A nanobody binding a small helical protein has to cover exposed hydrocarbon while finding partners for the polar groups it takes out of water. Here that problem is posed by an Hpt domain-containing protein from Candidatus Kryptonium thompsoni, on a surface that mixes aromatic, aliphatic and charged side chains. All structures and binding effects below are computed, and none is measured.

The target sequence: MGDIPADEWKKLIKFFIDTAEEKVNQMKKALETKDLKVIQLYAHQLKGSGEAFGFQEITEISELIEQKCILDSCSDDELCKMIQKLSDTIEKFKSRYIN

The starting nanobody, which is the current lead at the outset: EVQLVESGGGLVQAGDSLRLSCTASGRISSNANIAWFRQAPGKEREFVSVIEWSGRNTDYADSVRGRFSISADSAKNTVYLQMNSLKPEDTAVYYCAVLSFRGVSGGYYPDATNHWGQGTQVTVSS

Here is the predicted structure of the unmutated complex.
Amino acid sequence: MGDIPADEWKKLIKFFIDTAEEKVNQMKKALETKDLKVIQLYAHQLKGSGEAFGFQEITEISELIEQKCILDSCSDDELCKMIQKLSDTIEKFKSRYIN
Amino acid sequence: EVQLVESGGGLVQAGDSLRLSCTASGRISSNANIAWFRQAPGKEREFVSVIEWSGRNTDYADSVRGRFSISADSAKNTVYLQMNSLKPEDTAVYYCAVLSFRGVSGGYYPDATNHWGQGTQVTVSS
Repeated sequence: MGDIPADEWKKLIKFFIDTAEEKVNQMKKALETKDLKVIQLYAHQLKGSGEAFGFQEITEISELIEQKCILDSCSDDELCKMIQKLSDTIEKFKSRYIN
Repeated sequence: EVQLVESGGGLVQAGDSLRLSCTASGRISSNANIAWFRQAPGKEREFVSVIEWSGRNTDYADSVRGRFSISADSAKNTVYLQMNSLKPEDTAVYYCAVLSFRGVSGGYYPDATNHWGQGTQVTVSS
């Protein structure tokens, strides 16, 4: 089984980053209406995609957000900070791998 | 790990359509990303299309955009690749895979360690 050439991986990472940015945007909007189920859904998806694409930091932040939503165990301010940290982390990787 | 089996290939004429299937032998994680790749003789394996299992977001290589369509059927544990307006250049063995990359936070590209099945041959004659 051969490796996928780097140019091909880069096309897949762009897909991941683009969809991750949109999901974080939707999480921010869902927080305005306190829709924890929407935040939980997108955090769950980002946890899995982070694992699949090798971005462990995204996986770890997303898992924490998911758990807090399931347990309903943190304030809106805490969620806002975690979602912002996730956003900053995605932007860091976008700058490193896409640009 | 889920194993994926490709099927639906064949010999067709340019301009024809084919629908490939990628069926999982076990349950697909709700957060999986599944992709089609292809490899022509003497060439490296190249990306064709990707679908996010849960969110249904999709993307395509430029060479197939507008002609190929990827979709998923959760009830059948199956991903499909509808290939329309086939060209001789589409001749290849087609593979599907659950994406699994290993990366290092801190800037190095991950080593791609996907395990490939037998694939399904698509041959497009002019």

Numbering runs sequentially along each chain and follows no antibody scheme. Swaps are always in the binder.

The first variant swaps four CDR3 residues: glycine 103 to threonine, tyrosine 108 to serine, aspartate 111 to glutamate and asparagine 114 to lysine. Asp111 has no stable contact, and the others only graze target Gly54, Tyr97, Met1 and Ile4. Computed binding is essentially unchanged, and the lead stays. The replacements are just as peripheral, which probably explains the indifference.

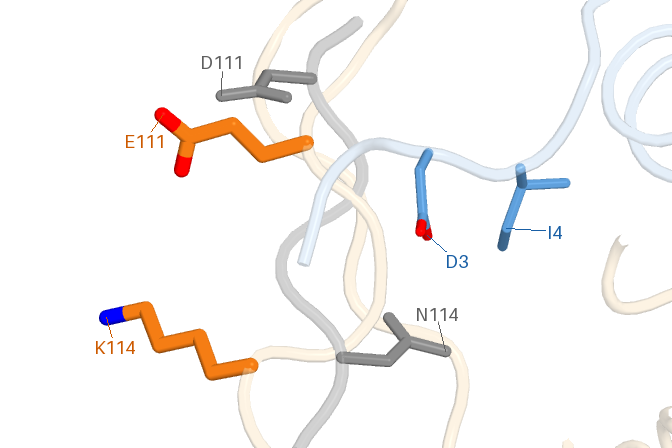
Aspartate 111 to glutamate and asparagine 114 to lysine near target Asp3 and Ile4, with old side chains gray, new ones orange and target residues blue. Only one of the repeated predictions is pictured each time, with dashes for its possible hydrogen bonds; the description keeps to bonds found in a majority of the models.

Next is asparagine 33 to phenylalanine, in CDR1. The asparagine hydrogen-bonds to target Ser49 and rests against Phe53. This variant scores below the lead. The ring reaches target Phe15, Ser49, Ala52 and Phe53 but cannot make the hydrogen bond, and covering a hydroxyl without partnering it may outweigh the added packing.

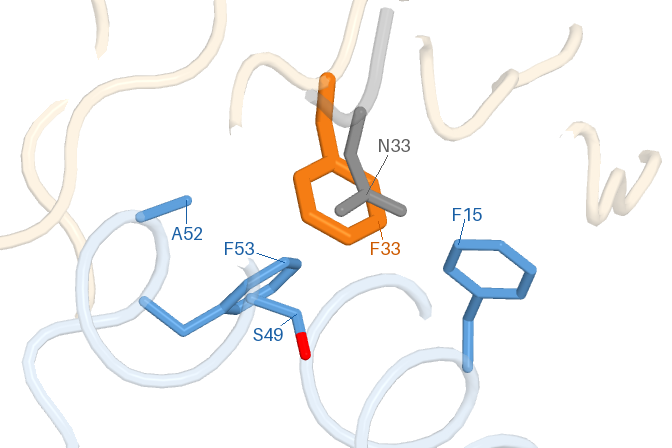
Asparagine 33 to phenylalanine, with target Phe15, Ser49, Ala52 and Phe53.

Serine 30 to aspartate in CDR1 comes with glycine 55 to asparagine in CDR2. The serine hydrogen-bonds to target His44, and the glycine brushes Gln45. Computed binding goes down sharply. Asp30 loses the histidine bond, while Asn55 bonds to target Gln45 in place of binder Ser54. Desolvating a carboxylate or losing glycine's flexibility could be costly, but the two are not separated.

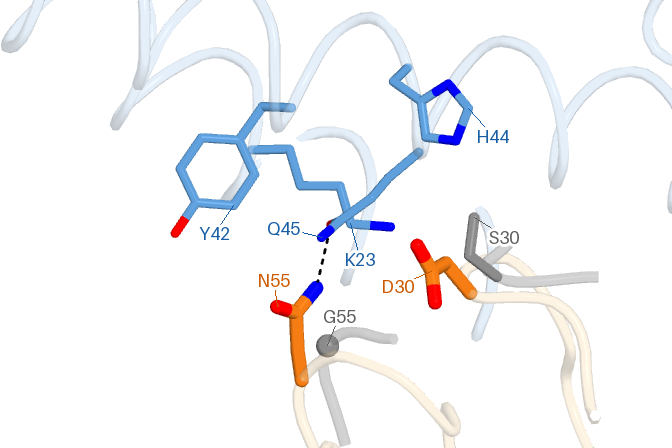
Serine 30 to aspartate and glycine 55 to asparagine, with target His44 and Gln45.

Leucine 99 to tyrosine changes a CDR3 residue seated against target Leu12 and Phe53. The swap is predicted to impair binding severely. Tyrosine keeps both neighbors and adds target Trp9, but binder Tyr109 loses Trp9 and CDR1 loses its bond to target His44. A bulky ring with a polar tip probably fits this hydrophobic spot poorly.

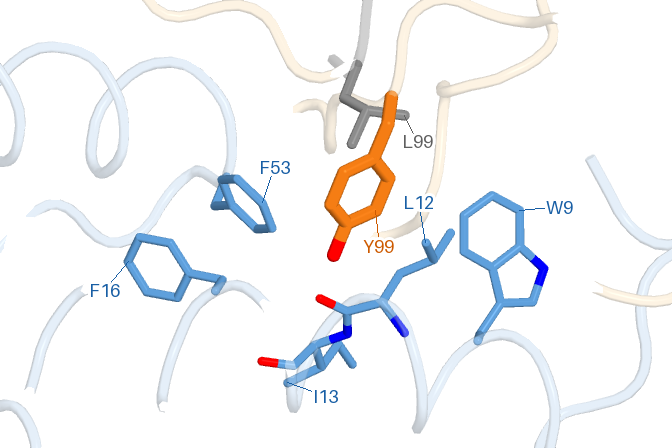
Leucine 99 to tyrosine, with target Trp9, Leu12 and Phe53.

Threonine 113 to asparagine and asparagine 114 to histidine alter the end of CDR3, where only Asn114 skims target Met1 and Ile4. The pair scores below the lead. Neither new residue holds a contact, and binder Tyr109 leaves target Trp9, so any effect is probably indirect.

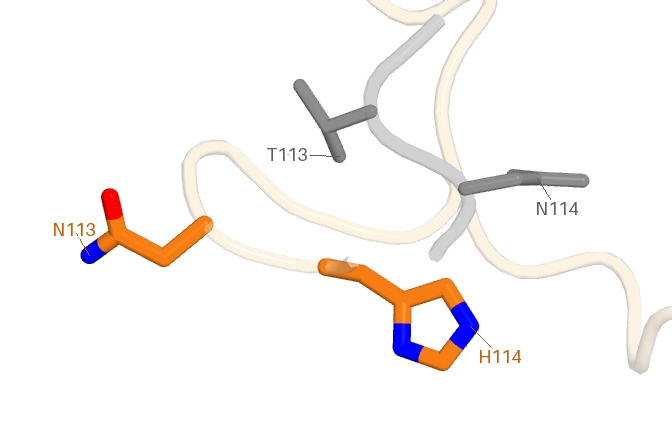
Threonine 113 to asparagine and asparagine 114 to histidine, with the old binder overlaid on the new pose and no target residue near enough to draw.

The following swap is phenylalanine 101 to histidine. This CDR3 ring nestles among target Ile4, Trp9, Leu12 and Phe53, and its backbone bonds to that of Ala52. Computed binding goes down steeply. The backbone bond survives, but the pose shifts and histidine trades the whole cluster for target Gly54. The smaller, polar ring seems unable to anchor there.

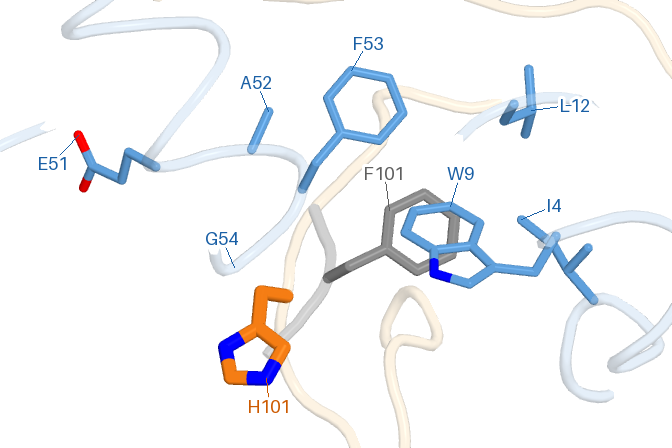
Phenylalanine 101 to histidine, with target Ile4, Trp9, Leu12, Phe53 and Gly54.

Asparagine 33 to lysine returns to the partner of target Ser49 and Phe53. It scores far below the lead. No reliable pose emerges, so contacts cannot be read, though a charge would plausibly be hard to bury among these aromatic rings.

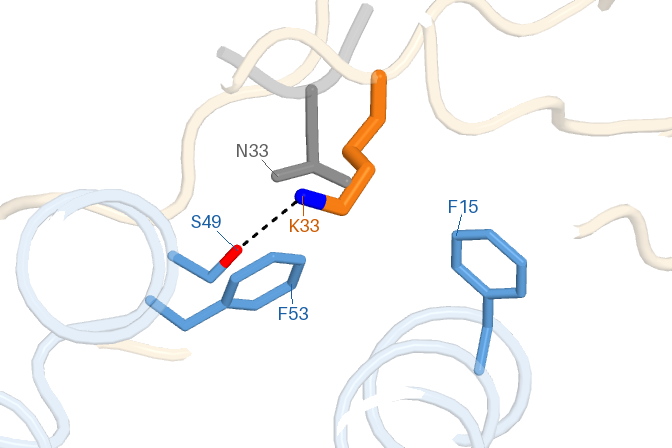
Asparagine 33 to lysine, with target Phe15, Ser49 and Phe53.

Another variant combines serine 54 to alanine, asparagine 57 to proline and aspartate 59 to phenylalanine in CDR2 with valine 104 to isoleucine in CDR3. On the target, Ser54 bonds to Gln45, Asn57 touches Phe15 and Thr19, Asp59 touches Phe15, and Val104 grazes Gly54 and Tyr97. The set is predicted to impair binding heavily. Phe59 gains target Lys11, and Ile104 gains Ile13, Phe55 and a firmer hold on Tyr97. However, the Gln45 and Thr19 contacts vanish, and binder Val50 leaves target Leu12. Remodelling CDR2 may cost more than CDR3 gains.

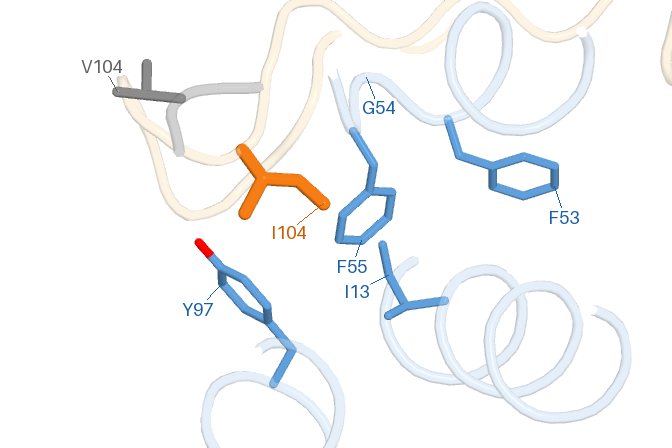
Valine 104 to isoleucine, with target Ile13, Phe55 and Tyr97.

Aspartate 59 to glycine removes a side chain lying on target Phe15. The variant scores level with the lead and is not kept. Glycine hardly reaches the ring, suggesting that the aspartate adds little. The bond from binder Ser54 to target Gln45 also disappears, so its loss alone is a weak explanation for other setbacks.

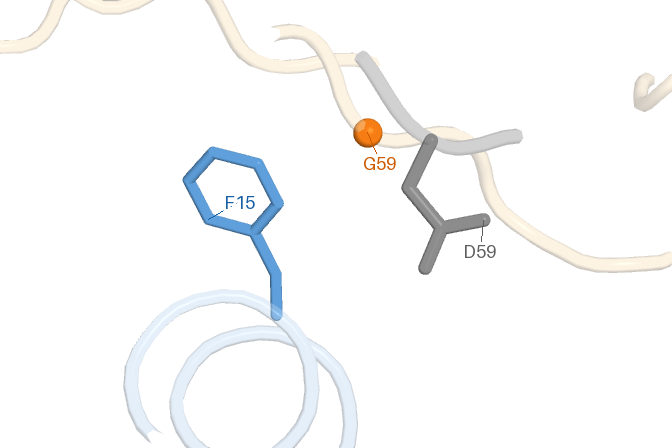
Aspartate 59 to glycine, with target Phe15.

Asparagine 33 to phenylalanine recurs alongside serine 105 to arginine, tyrosine 109 to proline and histidine 115 to arginine in CDR3. Asn33 engages target Ser49 and Phe53, Tyr109 lies on Trp9, Ser105 skims Phe93 and Arg96, and His115 skims Met1. Computed binding goes down. Pro109 retains target Trp9, and the arginines find little to touch. Phe33 again lacks the hydrogen bond, consistent with its result alone.

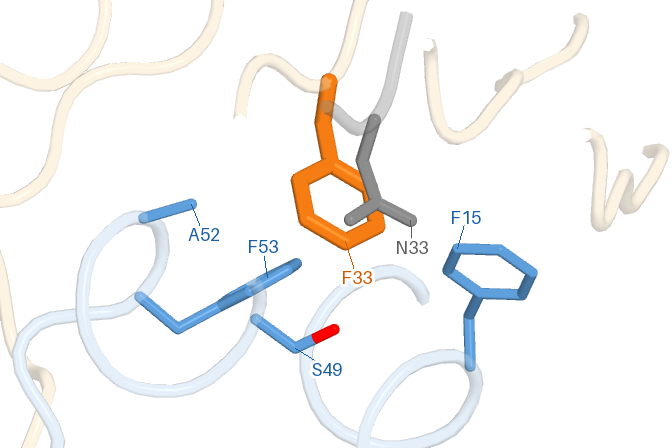
Asparagine 33 to phenylalanine, with target Phe15, Ser49, Ala52 and Phe53.

CDR3 then receives leucine 99 to phenylalanine, serine 105 to asparagine, tyrosine 109 to glutamate and proline 110 to alanine. Leu99 meets target Leu12 and Phe53, Ser105 skims Phe93 and Arg96, and the other two meet Trp9. The combination scores below the lead. Asn105 reaches target Gln56, Glu57 and Tyr97, and Ala110 keeps Trp9, but Glu109 disengages and Phe99 exchanges Phe53 for Trp9. A ring at 99 again looks awkward, although it is not isolated here.

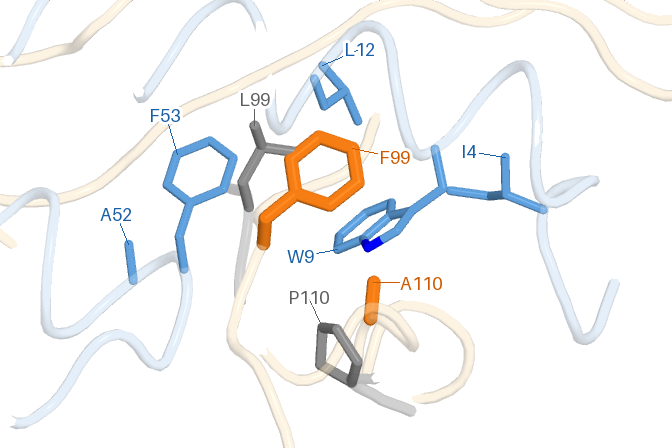
Leucine 99 to phenylalanine and proline 110 to alanine, with target Trp9, Leu12 and Phe53.

Asparagine 33 to tyrosine again replaces the amide beside target Ser49 and Phe53. It is predicted to improve binding and becomes the current lead. Tyr33 covers the same four target residues as phenylalanine did while also hydrogen-bonding to Ser49. Since the two rings differ only by a hydroxyl, packing combined with that bond is the likely advantage.

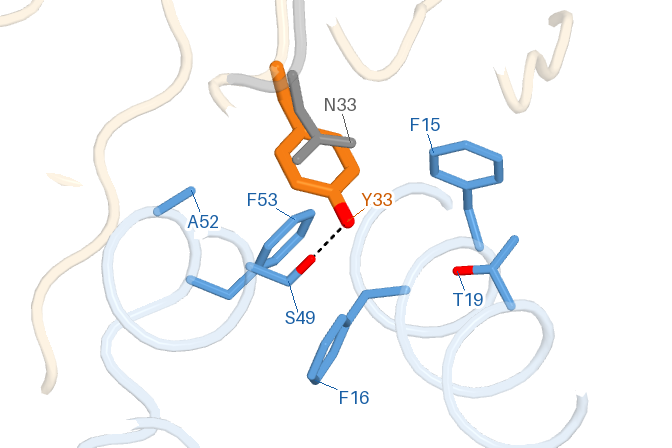
Asparagine 33 to tyrosine, with target Phe15, Ser49, Ala52 and Phe53.

On this background come tyrosine 33 to serine, valine 50 to alanine in CDR2, and serine 100 to arginine and alanine 112 to isoleucine in CDR3. Tyr33 holds the patch around target Ser49, Val50 touches Leu12 and Phe15, and the other two graze Ala52 and Met1, respectively. Computed binding goes down drastically, and no dependable pose remains. Shrinking two packing residues may hollow out the interface, though the larger replacements could also interfere.

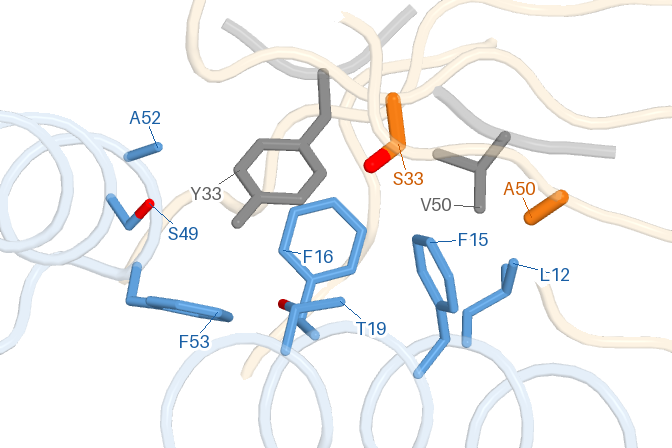
Tyrosine 33 to serine and valine 50 to alanine, with target Leu12, Phe15, Ser49 and Phe53.

Valine 104 to methionine alters a residue with no persistent target contact in this lead's model. Predicted binding holds steady, and the lead is retained. Methionine finds no partner either, so extra length alone seems insufficient.

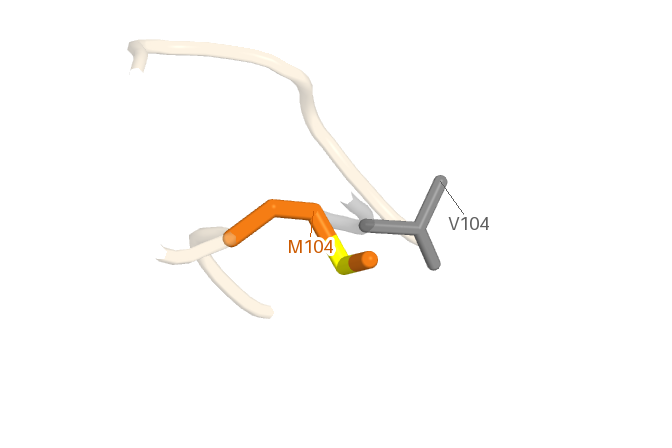
Valine 104 to methionine, with no target residue near enough to draw.

Tyrosine 109 to phenylalanine is paired with alanine 112 to glutamine. The old residues only brush target Trp9 and Met1, respectively. This variant scores above the current lead and replaces it. Phe109 meets target Ala6, while Gln112 lies along Asp3 and Ile4 and bonds to the Ile4 backbone. Binder framework residues Arg45 and Tyr95 also engage target Met1. A better grip on the N-terminus is a plausible reason, with credit unresolved between the swaps.

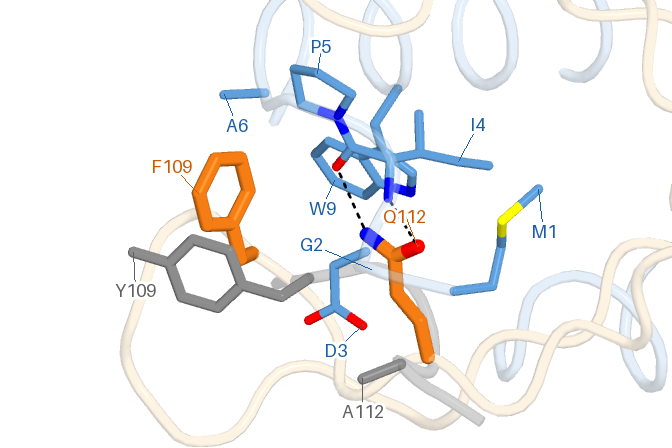
Tyrosine 109 to phenylalanine and alanine 112 to glutamine, with target Asp3, Ile4, Ala6 and Trp9.

The next variant carries glycine 55 to serine, valine 104 to methionine, serine 105 to aspartate and tyrosine 108 to glycine. Val104 now touches target Tyr97, Ser105 has no lasting contact, Gly55 grazes Gln45, and Tyr108 grazes Trp9 and Tyr97. Computed binding goes up, and all four swaps are kept. Met104 settles among target Trp9, Ile13, Gly54, Phe55 and Tyr97. Asp105 bonds to the backbone of target Gln56 and Glu57, despite the latter's like charge. The backbones of binder residues 104, 105 and 108 add bonds to target Gly54, Arg96 and Tyr97, while Ser55 stays marginal. Methionine alone was neutral in an earlier lead, so the loop probably reseats through several changes together.

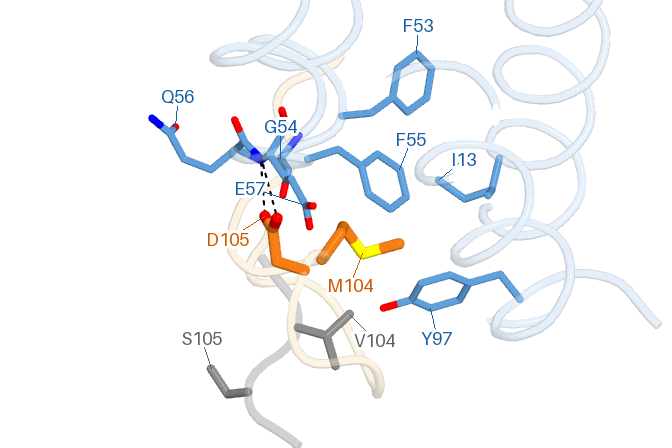
Valine 104 to methionine and serine 105 to aspartate, with target Ile13, Phe55, Gln56, Glu57 and Tyr97.

That variant is the best overall, scoring far above the start with a confidently modelled interface. It carries Tyr33, Ser55, Met104, Asp105, Gly108, Phe109 and Gln112.

Its sequence: EVQLVESGGGLVQAGDSLRLSCTASGRISSNAYIAWFRQAPGKEREFVSVIEWSSRNTDYADSVRGRFSISADSAKNTVYLQMNSLKPEDTAVYYCAVLSFRGMDGGGFPDQTNHWGQGTQVTVSS

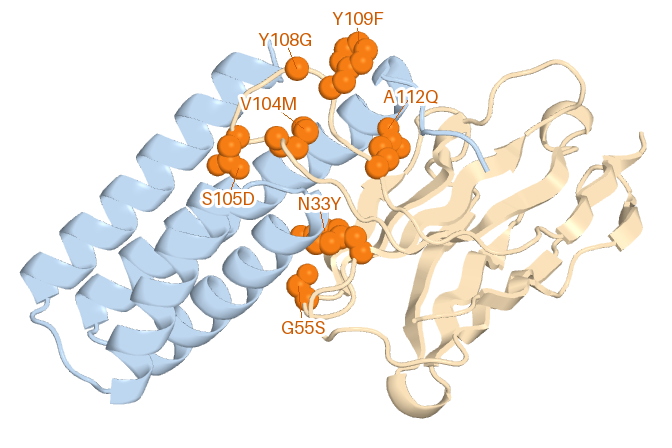
The final complex, with the target pale blue, the binder pale orange and side chains that differ from the start as orange spheres.

The predictions favor a hydrophobic center, with binder Phe101 and Leu99 against the cluster of target Ile4, Trp9, Leu12 and Phe53, supported by Phe37, Phe47 and Val50. Binder position 33 does best with tyrosine, which both packs and bonds to target Ser49. At the edges, the favored design pairs binder Glu52 with target Lys23 and offers Gln112 to the N-terminal backbone. It also lays a flexible hydrophobe at 104, a hydrogen-bond acceptor at 105 and glycine at 108 along the surface around target Phe55 and Tyr97, though these are supported only as a group. The predictions argue against lysine or a hydroxyl-free ring at 33, aromatic bulk at 99, a polar ring at 101, and trading established packing for extra contacts elsewhere.